A binder for this site on the TIGR03618 family F420-dependent PPOX class oxidoreductase from Actinomycetes has to cover greasy side chains while accommodating charges of both signs. A methionine, a tyrosine and a tryptophan, all on target loops, share the surface with arginines, a lysine and aspartates. Every structure and binding effect described here is a computed prediction, and none has been measured.

Target sequence: MSVEFTAAVASILDAPEFATLATLQPDGQPQLSVVWLARDGDDLLMSTVKGRQKHRNLGRDPRATVLVYPKANPYSYVEVRGTVTMTEEGGRELIDRLNLQYTGGDRYTMDDGSDNVRVVIRLTPSKVIAL

Starting minibinder, 64 residues: GREPSEQETEDIIELAMGYIKILGLDSSEKSEPVRRTAKKLFSLFRKGMTVQELKNMLDEELDI

The predicted pose of the binder on its target:
Amino acid sequence: MSVEFTAAVASILDAPEFATLATLQPDGQPQLSVVWLARDGDDLLMSTVKGRQKHRNLGRDPRATVLVYPKANPYSYVEVRGTVTMTEEGGRELIDRLNLQYTGGDRYTMDDGSDNVRVVIRLTPSKVIAL
Amino acid sequence: GREPSEQETEDIIELAMGYIKILGLDSSEKSEPVRRTAKKLFSLFRKGMTVQELKNMLDEELDI
Repeated sequence: MSVEFTAAVASILDAPEFATLATLQPDGQPQLSVVWLARDGDDLLMSTVKGRQKHRNLGRDPRATVLVYPKANPYSYVEVRGTVTMTEEGGRELIDRLNLQYTGGDRYTMDDGSDNVRVVIRLTPSKVIAL
Repeated sequence: GREPSEQETEDIIELAMGYIKILGLDSSEKSEPVRRTAKKLFSLFRKGMTVQELKNMLDEELDI
């Protein structure tokens, strides 16, 4: 049985606010990074690149936490805890979708010419905490 | 280290503008964030980094 987002929570999750993703290092230390966030129904989507620290962390331990809030009112925050699955399928499409949502630009160009393999991070929520 | 060509100069400025746009800041060419970023990128270029290496570095720093 999946966790559902209220309309208020969904509104924050759907806005182009910068989110913080927490993953677990091998020794249990949280590793934090700033990410772009998109929603797919009751799941959260984020992009990574194969071999980055967060990709390695999530491959070993799929537990993740996302924190996001409106810049104008950080106490209207949303914390989402859950587990991650990852796939390379759709990775380019996702980073381009996120780029459009956050910058208004047609596609993400900062990894043009690189060997990057884009990976879709899909977080399935187990708990949602909002003020 | 060497001076960038005219094309490399344009590429580095465009790279700085694109990077600042991703950060959600004023990405116009004359904006303070773009000028500061471009200055850093030119310094790294003169120390021996290629334009492609600069782009890759920025993408890894963004980690998006």

At the start, binder helix 1 (Leu15, Tyr19, Ile22) and helix 3 (Lys55, Leu58, Asp59, Leu62) gather around target Met110, while the binder's tail reaches target Trp36, Arg52, Lys54 and Arg118. Each mutant is made from the best design so far, called the parent, and compared with it.

Swapping Asp59 to Gly in helix 3 ranks better. The aspartate forms salt bridges with target Arg52 and Arg118 and hydrogen bonds with Tyr108 and Asn116, but it also lies close to target Asp111. Glycine only grazes Arg52 and Met110. Relief from the neighboring negative charge may outweigh the lost bonds, and this mutant becomes the parent.

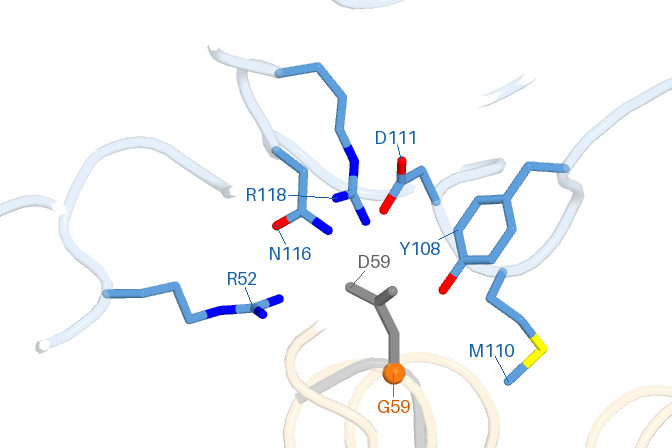
Asp59 to Gly near target Arg52, Asp111 and Arg118, with the old side chain gray, the new residue orange and target residues blue. Here and below, any dashes link polar atoms that lie close in one sampled model; a bond that most other predictions lack is treated as absent in the text.

Asp63 to Tyr, in the tail, scores below the parent. The tyrosine rests against target Ser33, Arg52 and Lys54 and hydrogen bonds to the Gln53 backbone, but the salt bridges to Arg52 and Lys54 disappear. This basic patch seems to value a negative charge above added contact.

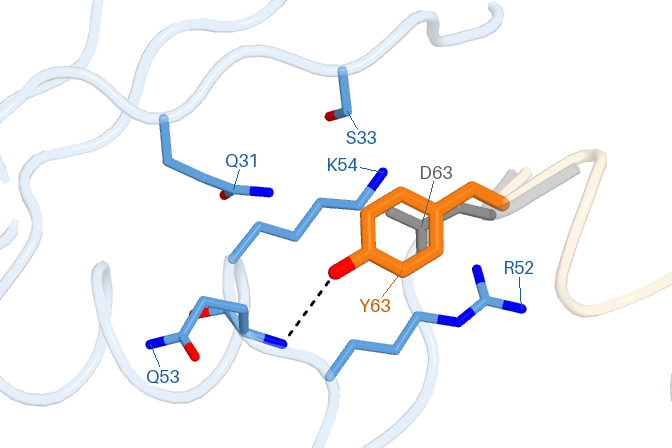
Asp63 to Tyr beside target Ser33, Arg52, Gln53 and Lys54.

With Asn56 to Ala and Leu62 to Tyr, both in helix 3, predicted affinity is far lower. In the parent, Asn56 brushes target Ser114 and Leu62 lies against Met110. The mutant cannot be placed reliably on the target, so there are no new contacts to interpret, and neither swap can be singled out.

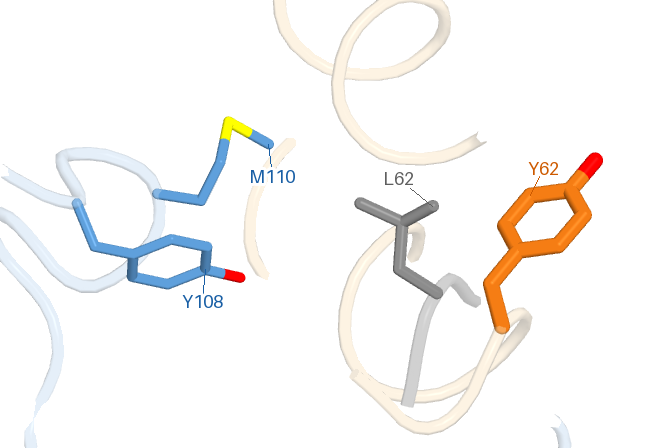
Leu62 to Tyr with target Tyr108 and Met110.

Glu10 to Lys with Gly18 to Ile, in helix 1, is predicted to be beneficial. Position 10 has no lasting target contact in either form. Ile18 adds a branched hydrocarbon against target Met110, while binder Leu62 eases away from that methionine. The new packing is a plausible cause, though it is not tested alone. Both swaps carry forward.

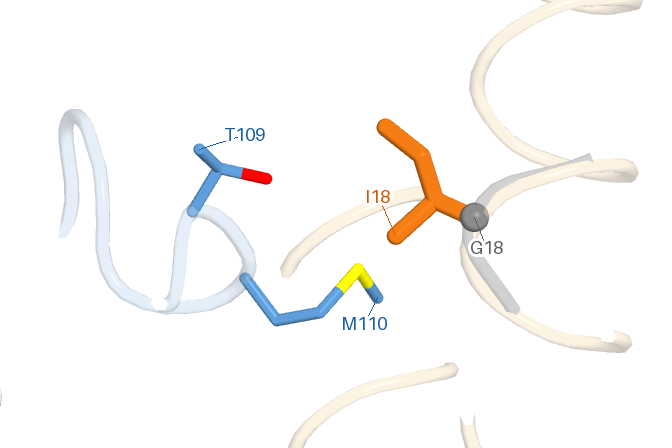
Gly18 to Ile next to target Thr109 and Met110.

Combining Lys55 to Ile with Asp63 to Trp makes the design far less likely to bind, by the model. The swaps replace a helix 3 contact with target Met110 and remove the tail's charge pairing with Arg52 and Lys54. No dependable bound arrangement emerges. Losing the acid probably contributes, given the earlier tyrosine result.

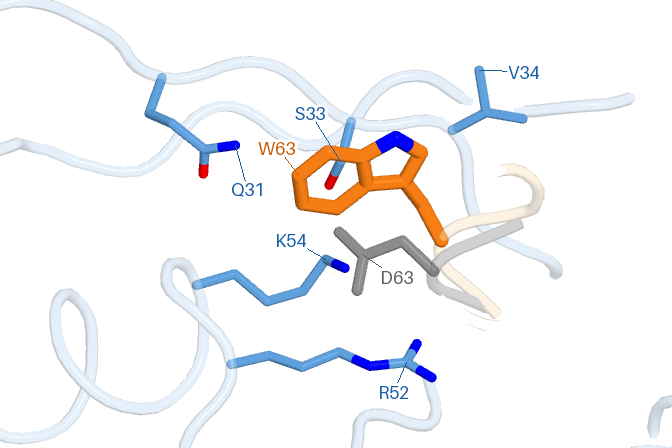
Asp63 to Trp near target Ser33, Val34, Arg52 and Lys54.

Ile22 to Val plus Leu23 to Ala, in helix 1, is predicted to be neutral. Valine keeps target Trp36 and Tyr108 but no longer reaches Met110, and position 23 skims target Phe18 either way. Smaller nonpolar groups appear tolerable here, but the parent stays.

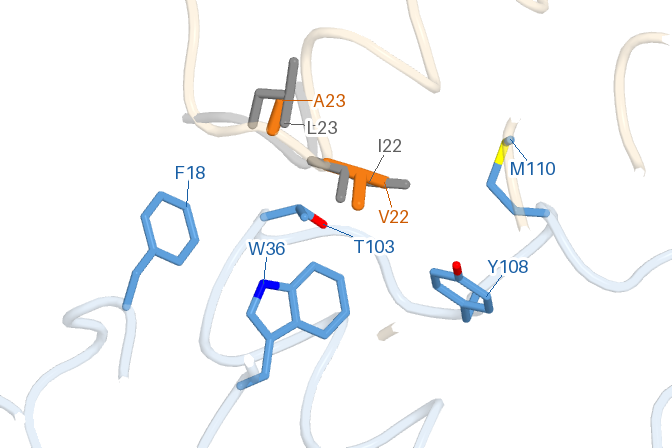
Ile22 to Val and Leu23 to Ala with target Phe18, Trp36, Tyr108 and Met110.

Gly59 to Asn and Glu61 to Met together score above the parent. Asn59 hydrogen bonds to target Tyr108, Asp111 and the Met110 backbone, and nestles against Tyr108 and Met110. Binder Ile22 loses its Met110 contact, and position 61 has no steady partner before or after. A neutral amide plausibly supplies polar bonds without aspartate's repulsion from Asp111, although Met61 may share the credit. Both swaps join the parent.

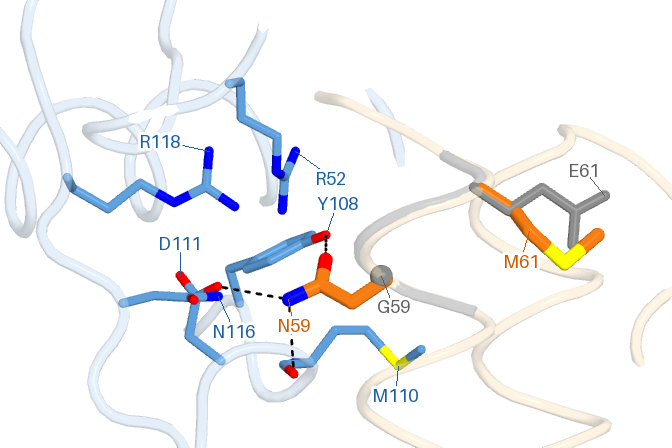
Gly59 to Asn and Glu61 to Met, shown with target Tyr108, Met110 and Asp111.

Asn59 to Ile ranks far worse. Isoleucine still touches target Met110, but its side chain cannot hydrogen bond. Binder Gln52 also loses its hold on target Asp112 and Gly113, while binder Lys55 picks up the Asp112 backbone and Ile22 regains Met110. This single swap suggests that the amide's bonds matter more than extra hydrocarbon.

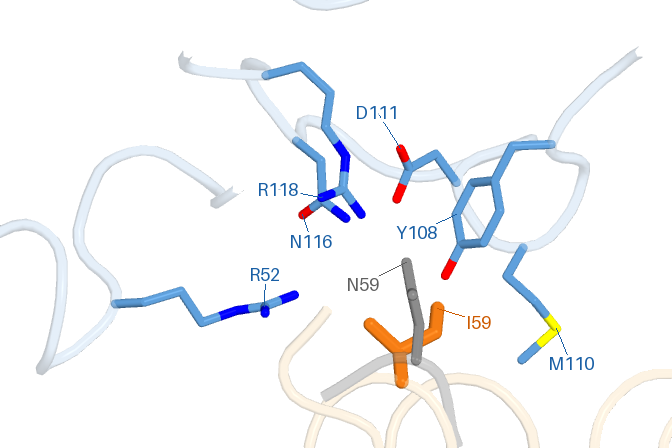
Asn59 to Ile among target Tyr108, Met110, Asp111 and Asn116.

For Ile18 to Val with Leu62 to Arg, predicted affinity is much lower. Val18 still meets target Met110, whereas Arg62 keeps only a faint contact with Val34, losing leucine's light touch on Tyr108 and Met110. Binder Ile22 and Asp63 gain some packing. A charge in nonpolar surroundings could be costly, as could the shorter side chain at 18, and the pair leaves this unresolved.

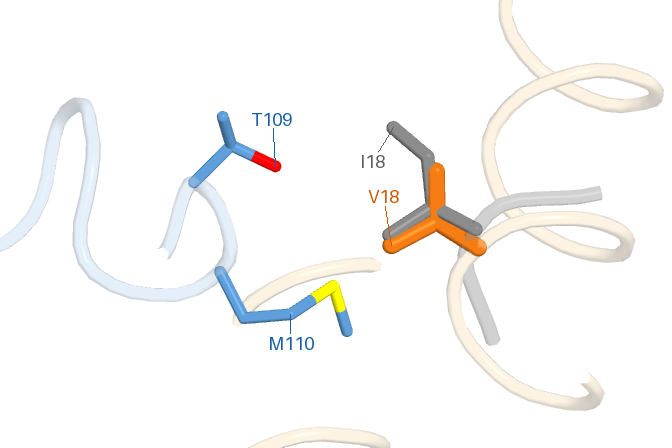
Ile18 to Val beside target Thr109 and Met110.

The mutant carrying Leu23 to Ile and Asn59 to Ser ranks worse. Position 23 remains at the fringe of target Phe18. Serine makes only glancing contacts and none of asparagine's hydrogen bonds to target Tyr108, Met110 and Asp111. It is probably too short to span those partners.

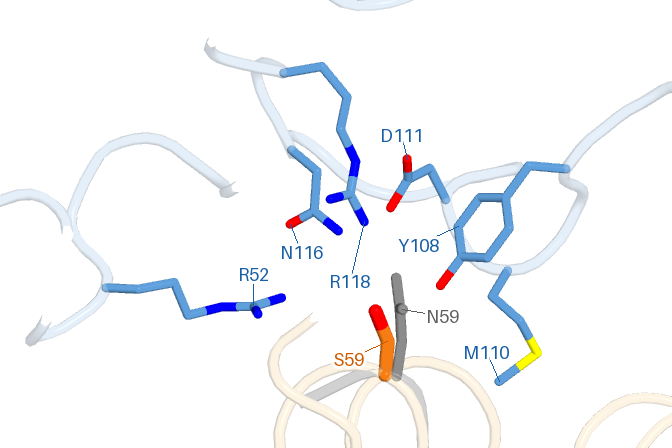
Asn59 to Ser with target Arg52, Tyr108, Met110 and Asp111.

Lys21 to Phe in helix 1, paired with Glu60 to Thr in helix 3, is predicted to be deleterious. Position 21 still leans on target Thr103 and position 60 still grazes Arg52, so the contacts do not explain the decline.

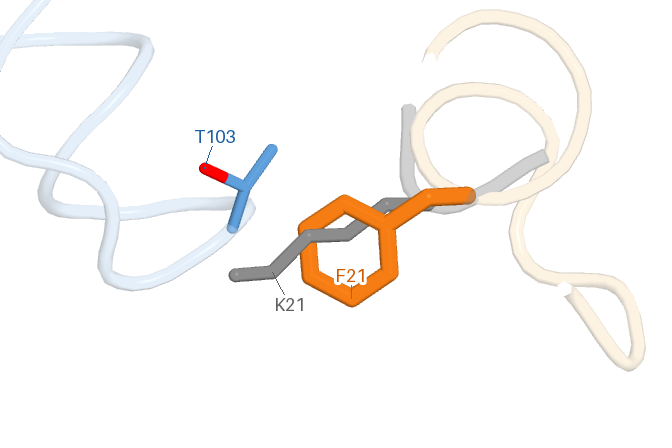
Lys21 to Phe next to target Thr103.

Ile22 to Lys with Asp63 to Gly scores far below the parent. One swap puts a charge where isoleucine meets target Trp36, and the other deletes the carboxylate that pairs with Arg52 and Lys54. Either could be harmful, but the mutant's placement is too uncertain to show what happens at the interface.

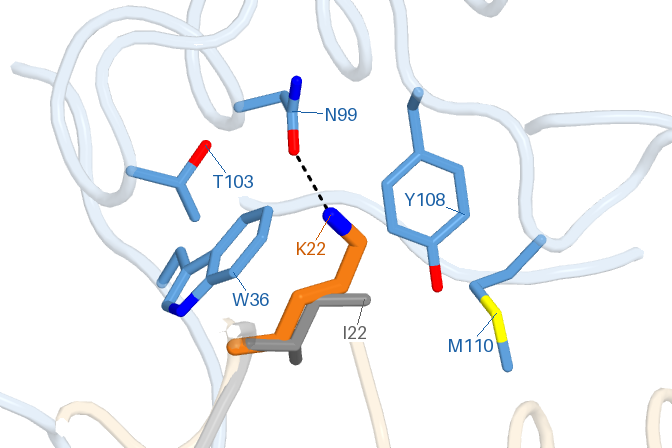
Ile22 to Lys near target Trp36, Thr103, Tyr108 and Met110.

Changing Leu23 to Met and Glu60 to Phe leaves predicted affinity about the same. Met23 is as marginal to target Phe18 as leucine is. Phe60 lies against target Arg52 more fully than glutamate does, as aromatic rings often do with arginine, but the pair brings no net gain and is not kept.

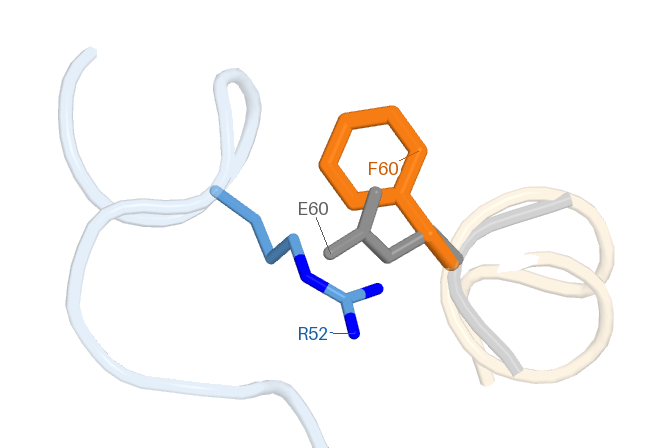
Glu60 to Phe beside target Arg52.

Lys55 to Arg ranks level with the parent. Arginine preserves the contact with target Met110, adds one with Asp112 and hydrogen bonds to the Thr109 backbone. Either long, positive side chain seems to serve beside this acidic loop, and lysine stays.

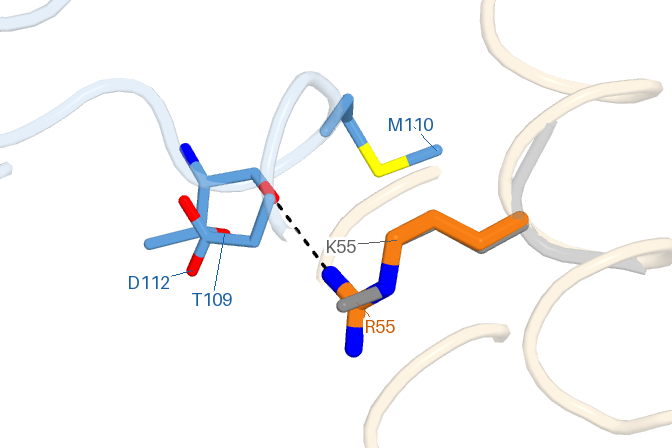
Lys55 to Arg with target Thr109, Met110 and Asp112.

At the binder's C terminus, Ile64 to Arg is less likely to bind, by the model. Isoleucine covers target Trp36 while its backbone bonds to Arg118. With arginine, the backbone bonds to target Gln31, Gln53 and Lys54 instead, and binder Asp63 loses its backbone bond to Lys54. The rearranged tail apparently cannot make up for the lost nonpolar anchor.

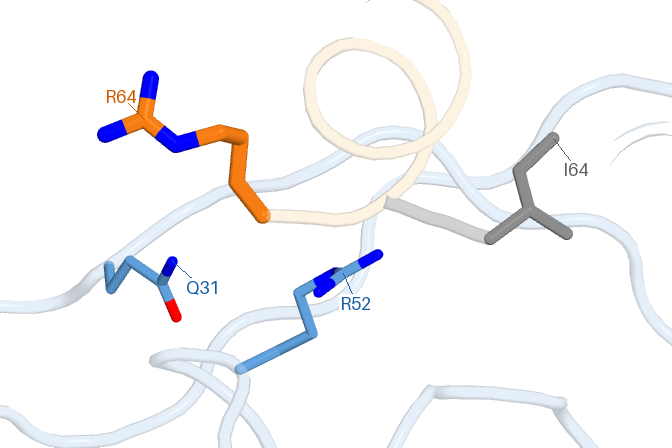
Ile64 to Arg near target Gln31 and Arg52, with the old binder laid onto the new pose.

Arg35 to Val and Ser43 to Asp, in helix 2, are together predicted to be neutral. Neither position engages the target steadily in the parent or the mutant, which fits the lack of change. The parent is retained.

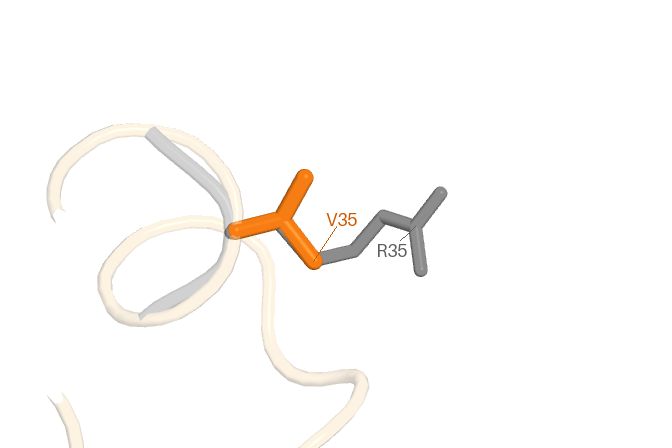
Arg35 to Val, with no target residue close enough to draw.

Leu23 to Ile with Leu62 to Trp ranks far worse. Ile23 hardly meets target Phe18, while Trp62 presses against Val34 and gives up the light contacts with Tyr108 and Met110. Added contacts from binder Ile22 and Asn59 do not compensate. Every mutant with a larger residue at 62 fares much worse, suggesting limited room, though each also carries a second swap.

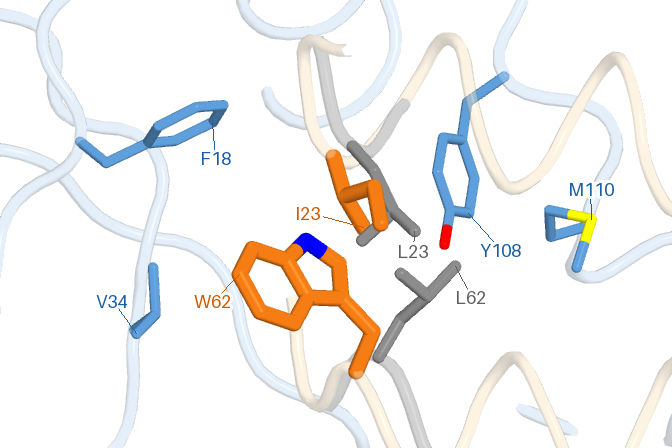
Leu62 to Trp and Leu23 to Ile with target Phe18, Val34, Tyr108 and Met110.

Ile22 to Met with Lys55 to Glu is predicted to be strongly deleterious. Met22 reaches target Tyr108 and Met110 as well as Trp36, and Glu55 still touches Met110, so lost packing does not explain it. Repulsion between the new glutamate and target Asp111 and Asp112 is one possibility, but the swaps are not separated.

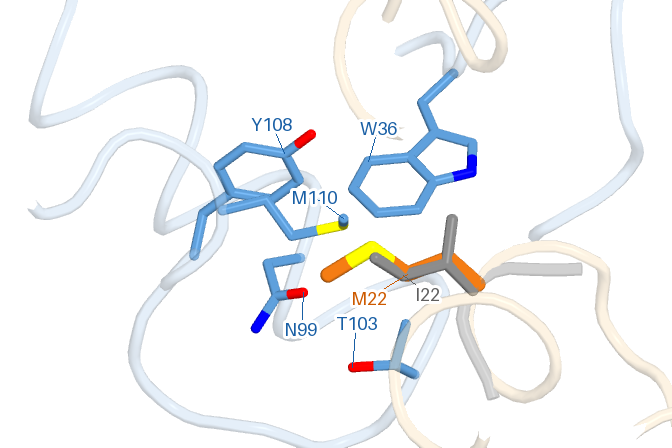
Ile22 to Met among target Trp36, Tyr108 and Met110.

Glu29 to Pro, in a binder loop, scores about even with the parent. Neither residue has a persistent target contact, and the loop seems to accept proline's restricted backbone. The swap is not carried forward.

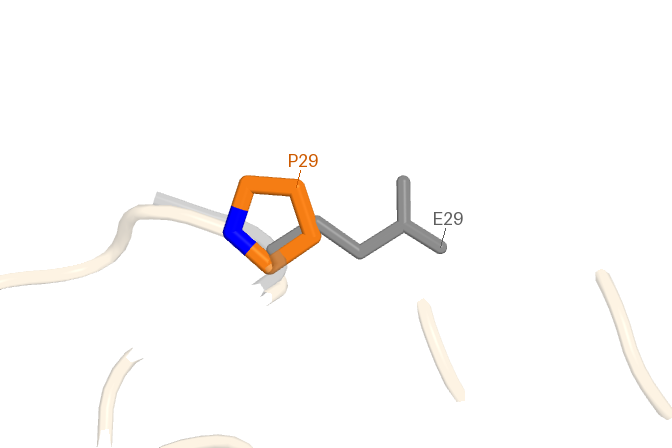
Glu29 to Pro, with no target residue near enough to show.

The best design overall carries Glu10 to Lys, Gly18 to Ile, Asp59 to Asn (by way of Gly) and Glu61 to Met. It ranks far better than the start, and its interface is predicted with confidence.

Final sequence: GREPSEQETKDIIELAMIYIKILGLDSSEKSEPVRRTAKKLFSLFRKGMTVQELKNMLNEMLDI

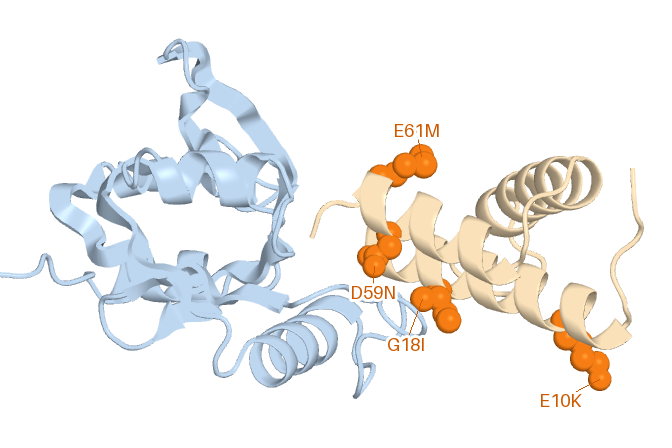
The final complex, with the target pale blue, the binder pale orange and side chains that differ from the start as orange spheres.

The predictions favor a binder that surrounds target Met110 with aliphatic groups, here Leu15, Ile18, Leu58 and the long side chain of Lys55. At binder position 59 they favor a neutral amide that can bond to target Tyr108, Asp111 and the Met110 backbone. The tail does best with an acid at 63 for target Arg52 and Lys54, and target Trp36 is best met by nonpolar residues at binder positions 22 and 64. Binder Lys21 and Gln52 complete the interface at target Thr103 and the Asp112 backbone.

Single swaps argue against an acid or a branched hydrocarbon at 59, tyrosine at 63 and arginine at 64. Paired swaps warn, less decisively, against enlarging Leu62, charging position 22 or giving up the positive side chain at 55. The changes tried in helix 2 and at position 29 make little predicted difference, and added contact alone is a poor guide when it costs a well-matched charge or hydrogen bond.